# A minibinder for the helical face of an anti-sigma factor antagonist

The binder covered a largely helical surface of an anti-sigma factor antagonist from Streptomycetaceae, where a hydrophobic patch was bordered by arginines. All the structures and binding outcomes described here were computed, and none was measured.

Target sequence: MTVHGEIDMDSGPILDDALSRQVSAEPSRLLLDLSSVAFIDSFGLRILVRAERRAREAGGSLRLIAPTRAVERVLRLTGFTLMVAVHETVREALDAEEAPVGRE

Starting binder, 74 residues: PIMAIRRGVIGILDSDIPPGDEEQIGAIRALIRVAKRAKDETGDPIIAALYDYARSMLRDFKKYQRRVERARNN

Predicted starting complex, target first:
């Protein structure tokens, strides 16, 4: 899934709904491409935190692809990067998933 | 104290309590007090950044609270 623009109070509910449908349809491995997201506020982060929990509870995972420097700084500051894997490309994420000895 | 403040941030964001609920606002205010004390005692720039983030959380959640109150009154 690719997200554009900002993740905030106004755009967050749309993203939350899309993520919830994705988890219900194929709950195992949710990939979220953040390469075009310039800004995330605390509501945007809340959406990601709750999406991670829903994916984990469904037996899957949430992983993030290519967050911008500004977004990654927030994710790292808050410690969310300790809860989810961050990769530079979808291929890198898929390779990490298929490698049982952690070629990540 | 960094990990404790981080856990506080994530815990508030992960809560099933609605973001505009007074319990959530109170939790954020408590987090701000903890972070401010740690910032003043240590001078750690990471803790200072977490303090600033918690204050931005409070602003965002109060903004949401006001929006929800207006929608209910319509």
């Amino acid at each position: 899934m690719t997200v554009h623009g900002e993740i905030d109070m106004d755009s967050g509910p749309i993203l939350d709904d899309a993520l919830s449908r994705q988890v219900s349809a194929e709950p195992s491995r949710l990939l979220l491409d953040l390469s075009s997201v310039a800004f995330i506020d605390s509501f945007g982060l809340r959406i990601l935190v709750r999406a991670e929990r829903r994916a984990r509870e469904a037996g899957g995972s949430l992983r993030l692809i290519a967050p911008t420097r500004a977004v990654e700084r927030v994710l790292r500051l808050t410690g969310f990067t300790l809860m989810v894997a961050v990769h530079e490309t979808v291929r890198e994420a898929l390779d990490a998933e298929e490698a049982p000895v952690g070629r990540e | 104290p960094i990990m404790a403040i981080r856990r506080g941030v994530i815990g508030i964001l992960d809560s099933d309590i609605p973001p505009g609920d007074e319990e959530q606002i109170g939790a954020i205010r408590a987090l701000i007090r903890v972070a401010k004390r740690a910032k003043d005692e240590t001078g750690d720039p990471i803790i200072a950044a977490l303090y600033d983030y918690a204050r931005s959380m409070l602003r965002d959640f109060k903004k949401y609270q006001r929006r929800v109150e207006r929608a209910r009154n319509n």

One target helix presented S42, F43, L45 and V49, together with R46, R50 and R53. Another supplied V74, L77 and T78 before turning at G79. The binder met this surface with helix 1, the following loop and helix 3, and its D14 and D16 formed salt bridges along the arginine border. Each trial made one or more substitutions in the parent, meaning the best design up to that point, and was compared with it.

## The target's S42 and the turn at G79

Trial 1, D60Q in binder helix 3, left predicted affinity about the same. The aspartate had hydrogen-bonded to the side chain and backbone of target S42, but sat close to the like charge of target D41. Glutamine kept that bonding and the contact with F43 while removing the charge. The apparent repulsion therefore seemed to cost little, and the starting design remained the parent.

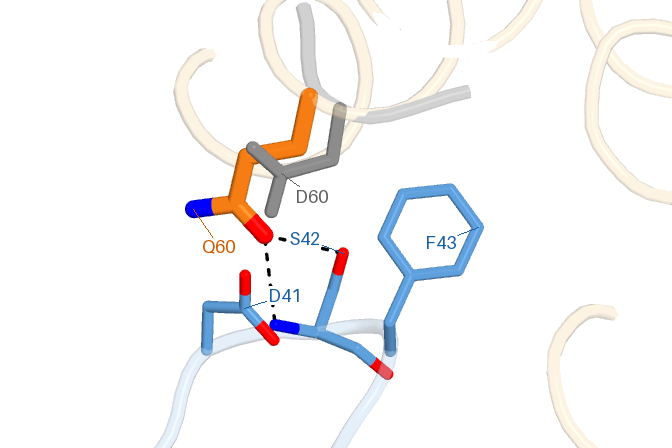
D60Q beside target D41, S42 and F43, with the old side chain in gray, the new one in orange and target residues in blue. Throughout, dashed lines are the polar contacts of just the one model drawn; the description keeps to bonds found in a majority of the models.

In trial 2, R6F/D14H in helix 1 made binding far less likely, by the model. Binder R6 had hydrogen-bonded to the backbone of target R76 and L77, while binder D14 had touched V49 and formed a salt bridge with R53. The variant could not be placed reliably on the target. Both polar anchors had changed together, so this trial could not apportion the damage.

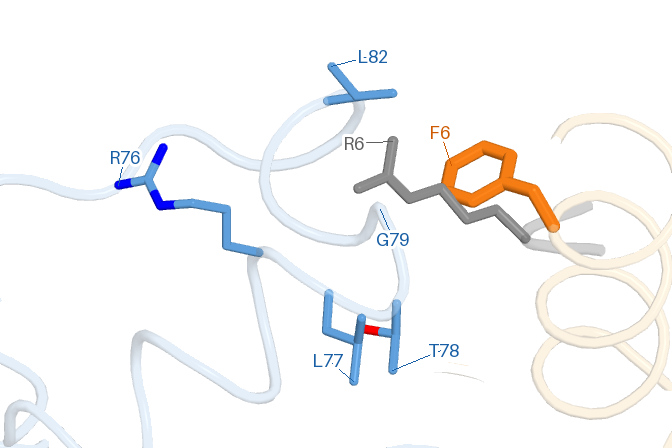
R6F shown with target R76, L77, T78, G79 and L82.

R6V/S15Q, in trial 3, ranked lower. Valine still touched target T78 but could not bond to the backbone as arginine had, and binder M3 lost contact with target L82. In the binder's loop, Q15 retained the backbone hydrogen bond to target R50. That made position 6 the likelier cause, although it was not isolated.

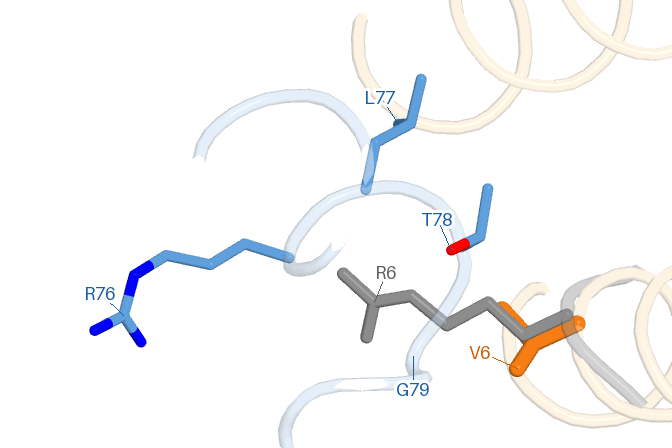
R6V beside target R76, L77, T78 and G79.

## The target helix bearing F43 and L45

Trial 4 combined L13A/P19L, and predicted affinity fell sharply. Binder L13, in helix 1, had rested against target L45, R46 and V49, and the loop residue P19 against F43 and R46. No dependable binding pose emerged. Alanine could have left a cavity, and replacing proline could have loosened the loop, but the effects were inseparable here.

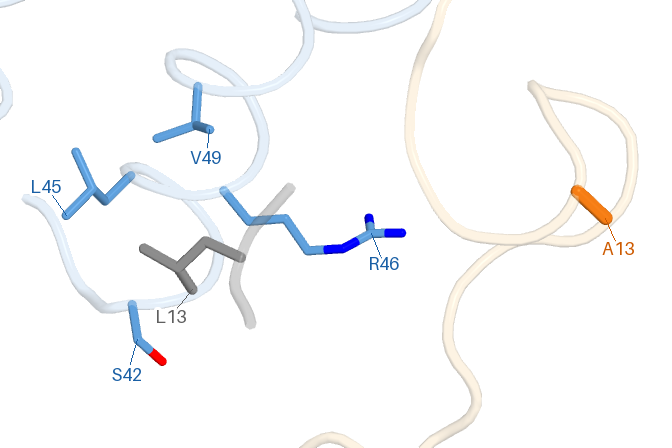
L13A with target S42, L45, R46 and V49, the variant superimposed on the parent's pose.

Y64F, late in helix 3, ranked about level with the parent in trial 5. Phenylalanine touched target M9 and F43 just as tyrosine had, suggesting that the hydroxyl contributed little. The substitution was not kept.

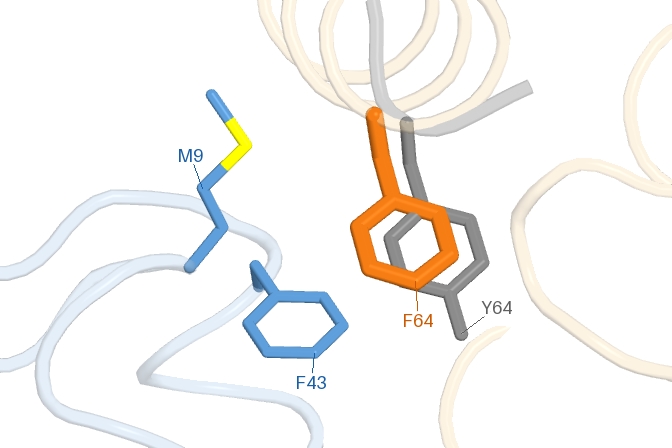
Y64F next to target M9 and F43.

With F61H in trial 6, predicted affinity was essentially unchanged. The binder's phenylalanine had leaned on target F43, whereas histidine only grazed F43 and S42, and binder D60 no longer nestled against S42. This part of helix 3 apparently tolerated a smaller, more polar ring, but the parent stayed as it was.

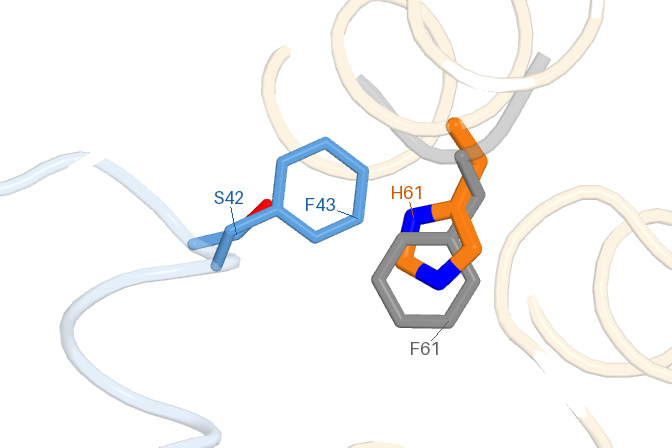
F61H near target S42 and F43.

Trial 7, L13Q, was expected to reduce affinity greatly. The model found no convincing arrangement for the complex once the binder's leucine against target L45, R46 and V49 was replaced. Glutamine is of roughly similar size, but its amide needs hydrogen-bond partners, which leucine and valine side chains cannot offer. A polar group was probably costly to bury there.

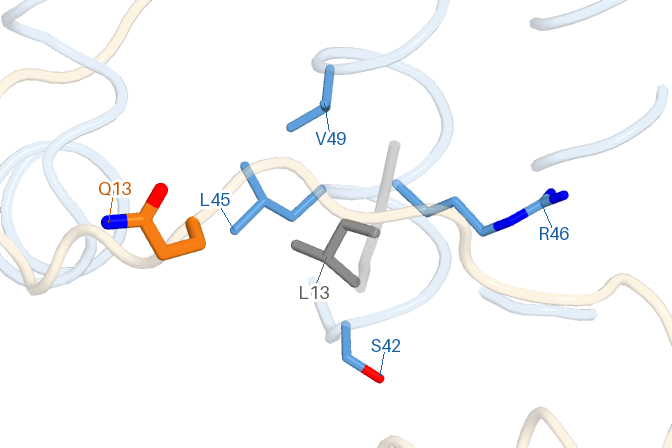
L13Q overlaid on the parent's pose, with target S42, L45, R46 and V49.

## Around target L77 and the outer edge by M9

Trial 8 made R6F alone, and the design ranked far lower. The ring contacted target T78, G79 and L82, but the hydrogen bonds to the R76 and L77 backbone were gone, and binder Y53 lost touch with target V74. Backbone carbonyls at the end of a helix lack their usual partners and suit a positively charged donor. Arginine likely served that role, which extra hydrophobic contact could not replace.

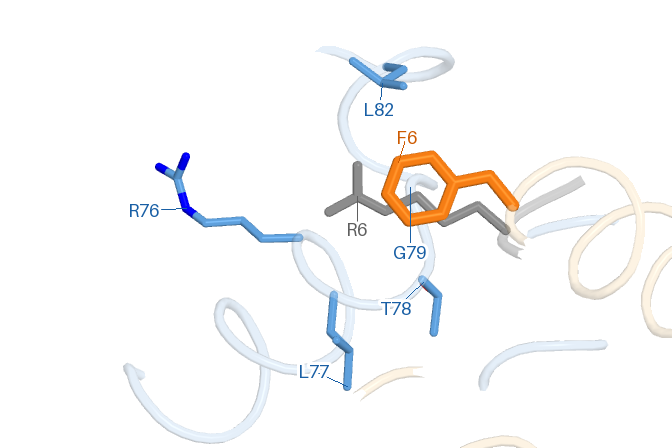
R6F against target R76, L77, T78, G79 and L82.

Predicted affinity dropped steeply with R6E/L50S in trial 9. Glutamate lay along target T78 and G79 but had no hydrogen to donate to the carbonyls, and binder M3 again left target L82. In helix 3, serine exchanged the leucine's nonpolar contact with target L77 for a hydrogen bond to its backbone. Either change could have contributed.

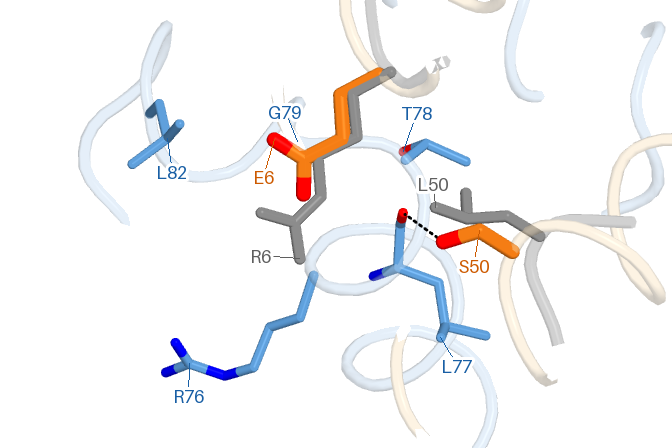
R6E/L50S with target R76, L77, T78, G79 and L82.

Trial 10 introduced A49Q/Y64E in helix 3, a pair expected to enhance affinity. Binder Q49 kept the alanine's contact with target L77 and reached out to hydrogen-bond with target R73. E64 still touched target F43 but no longer M9. Binder K63 and R67 also left M9, and R67 lost its salt bridge to target D10.

The new hydrogen bond may have helped, as may extra negative charge near an arginine-rich face, but neither substitution was tested alone. The contacts around target M9 and D10 appeared dispensable. This variant became the parent.

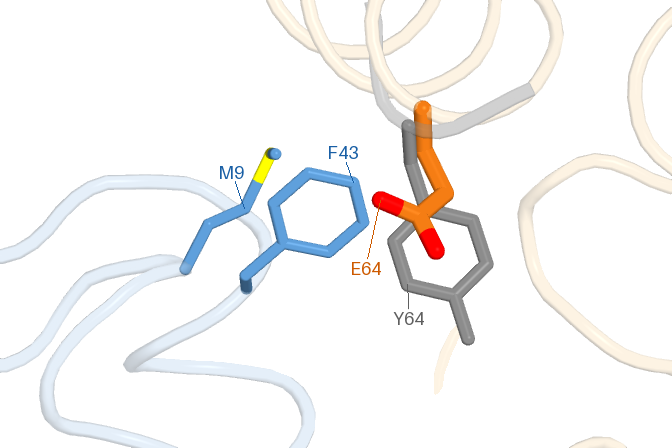
Y64E beside target M9 and F43.

I46T made no appreciable difference to predicted affinity in trial 11 and was not carried forward. Isoleucine and threonine at this helix 3 position both merely brushed target L77, so the change in polarity probably had little interface to act on.

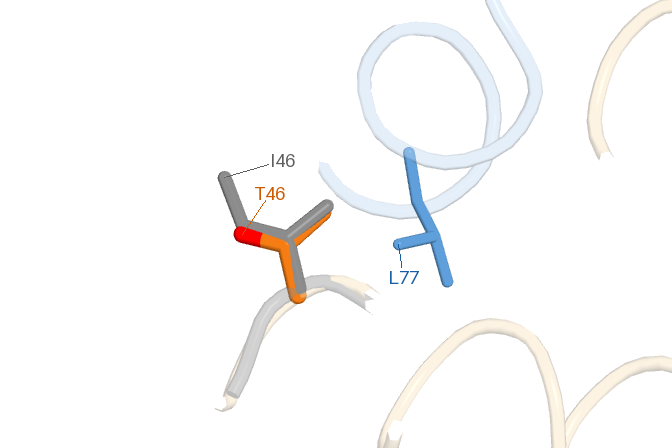
I46T near target L77.

## The hydrophobic patch and its F43 rim

In trial 12, L13Y left the design much less likely to bind, by the model. No trustworthy pose replaced the one in which leucine met target L45, R46 and V49. Tyrosine may have been too bulky for the space. Taken with the alanine and glutamine variants, this suggested a site that needed both the shape and the nonpolar character of leucine.

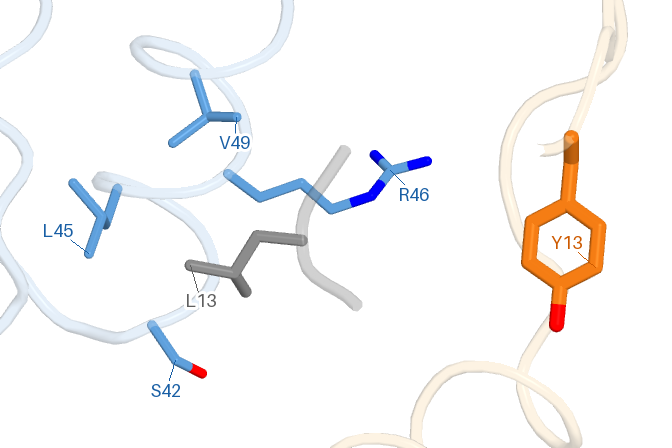
L13Y placed on the parent's pose, alongside target S42, L45, R46 and V49.

Y53T/E64Q ranked lower in trial 13. Binder Y53 had stretched from helix 3 to target L45, V74 and T78, whereas the short threonine only skimmed L77 and T78. Q64 kept the contact with target F43, binder R67 recovered its interactions with target M9 and D10, and binder S15 gained a backbone hydrogen bond to target R46. Losing the ring that spanned the patch was a plausible cause, though the lost charge at position 64 could also have mattered.

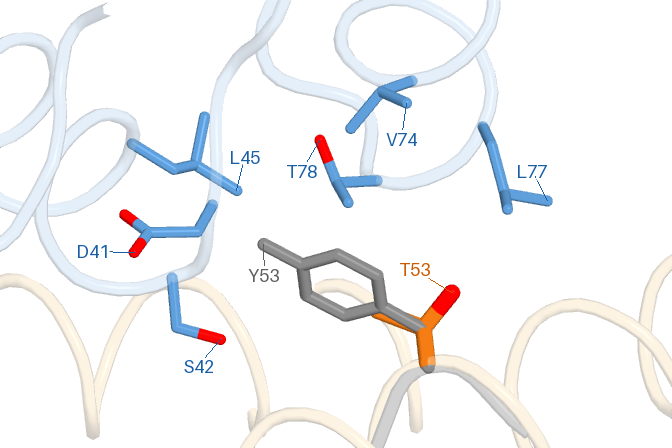
Y53T among target D41, S42, L45, V74, L77 and T78.

L50F, in trial 14, caused a large fall in predicted affinity. The larger side chain added target T78 to the existing contact with L77. Elsewhere, however, binder I10 lost target F80 and binder Y53 lost target L45. The ring may have propped the surfaces apart, gaining locally at its neighbors' expense.

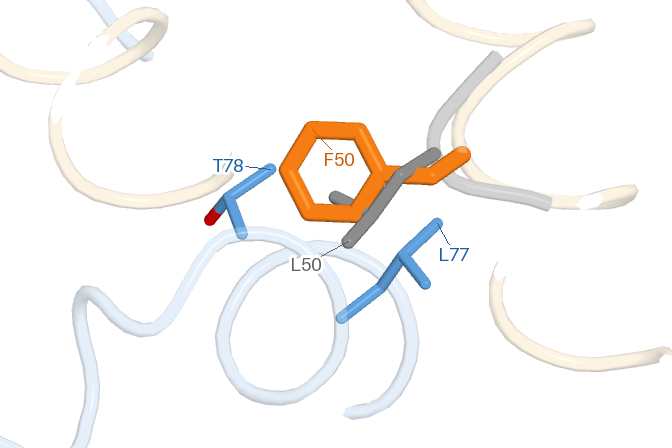
L50F against target L77 and T78.

Trial 15 made F61Y, and predicted affinity rose. Tyrosine kept the binder's ring against target F43, and binder L13 gained a contact with target S42. No hydrogen bond appeared for the hydroxyl, so the contacts did not fully explain the gain; a small adjustment in seating was one possibility. F61Y joined A49Q/Y64E in the new parent.

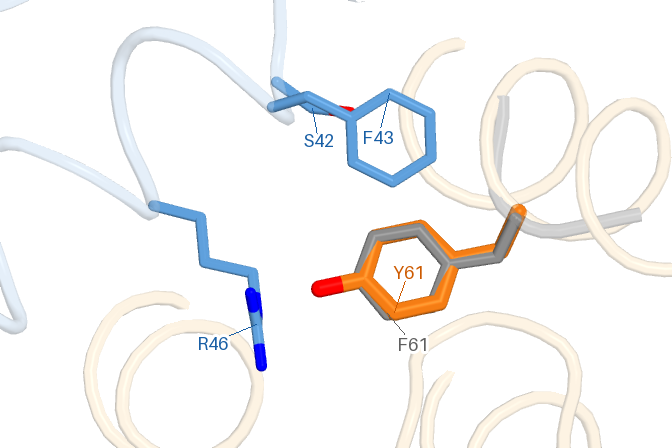
F61Y with target S42, F43 and R46.

## Target L77 to L82 and the flanking contacts

M3Q/L50N was expected to reduce affinity substantially in trial 16. Near the start of helix 1, methionine had touched target L82, whereas glutamine found no lasting partner. Binder N50 touched target L77 and hydrogen-bonded to its backbone. Binder Y53 picked up target S42 and L77, while binder Q49 lost L77. As with serine at position 50, a new hydrogen bond did not rescue the design, though the accompanying substitution again clouded the cause.

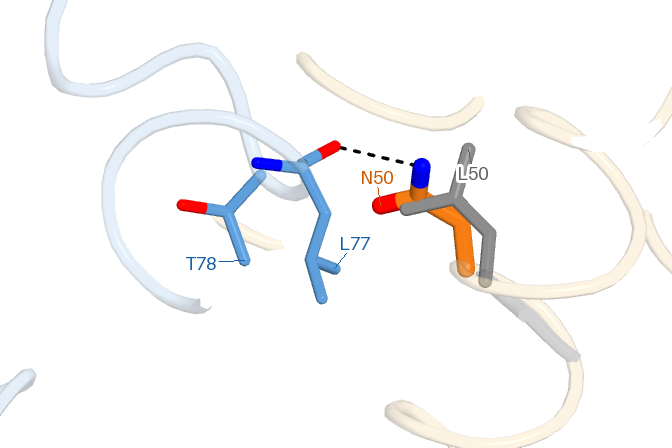
L50N beside target L77 and T78.

The trial 17 variant, R6H/D60H, ranked far below the parent. Binder H6 kept the bond to the target L77 backbone but not to R76, and binder M3 lost target L82. H60 bonded to the side chain of target S42 but no longer to its backbone. Hydrogen bonding had thinned at both ends of the interface, and either loss might have been responsible.

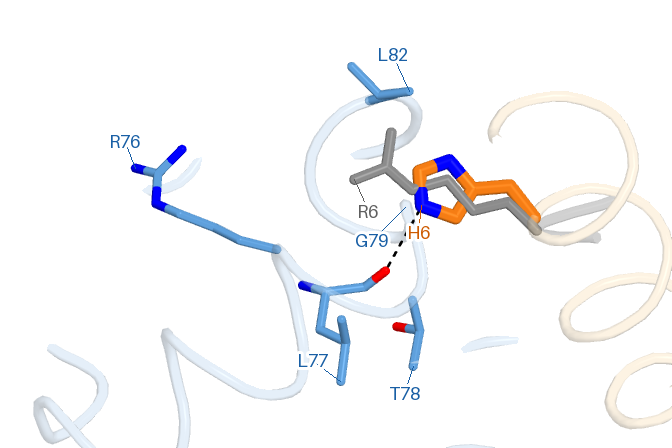
R6H near target R76, L77, T78, G79 and L82.

For R6H/Y53N in trial 18, predicted affinity again fell a long way. Histidine once more reached the backbone of target L77 but not R76. Asparagine touched only L77, giving up the tyrosine's contacts with target L45, V74 and T78. Binder L13 also lost target S42 and L45, and M3 lost L82, suggesting that the two changes together had loosened the center of the interface.

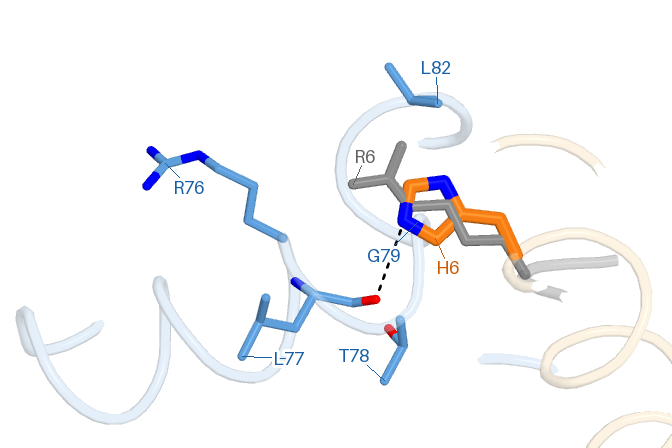
R6H alongside target R76, L77, T78, G79 and L82.

Trial 19, R6N/Y61L, made binding far less likely, by the model, and the binder's position on the target was left uncertain. Asparagine can donate hydrogen bonds, but lacks arginine's reach and charge, while leucine removed the ring beside target F43. The result fitted the other replacements of binder R6, without excluding a role for Y61L.

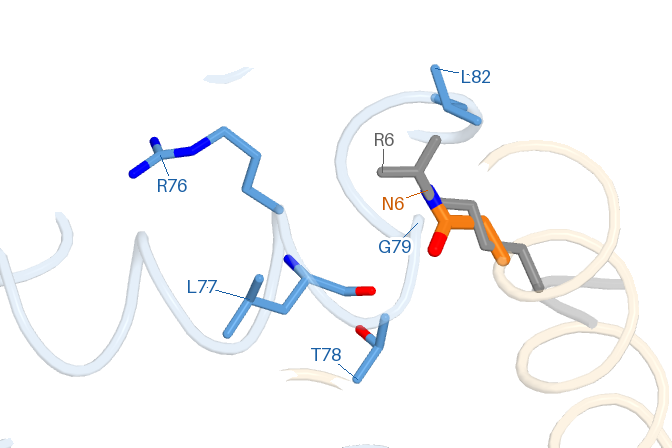
R6N with target R76, L77, T78, G79 and L82.

## What the surface asked of a binder

The best design came from trial 15 and carried A49Q/F61Y/Y64E. It ranked far higher than the start, with a confidently predicted interface. The hydrogen bond from binder Q49 to target R73 was absent from this final model, so it remained a doubtful explanation for the gain.

Final sequence: PIMAIRRGVIGILDSDIPPGDEEQIGAIRALIRVAKRAKDETGDPIIAQLYDYARSMLRDYKKEQRRVERARNN

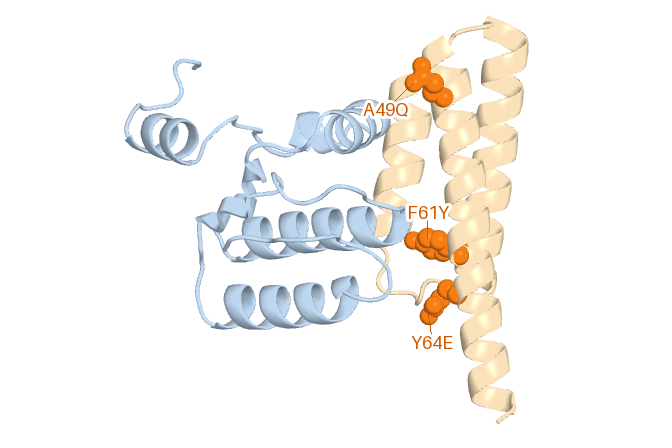
The final complex, with the target in pale blue, the binder in pale orange and side chains that differ from the start as orange spheres.

The predictions favored arginine at binder position 6, donating hydrogen bonds to the target backbone at R76 and L77. They favored leucine at 13 against target L45 and V49, and leucine at 50 against L77. On less direct evidence, they favored a large aromatic at 53 spanning target L45, V74 and T78. Binder D14 and D16 complemented the target's R50 and R53, though neither was tested alone.

The rim was more forgiving. Aspartate or glutamine at binder position 60 could bond to target S42, tyrosine was the preferred ring at 61 beside F43, and Q49 and E64 were favored as a pair. The predictions argued against replacing the binder's R6, putting polar or bulky groups at 13, or enlarging 50, even where a new side chain added contacts of its own.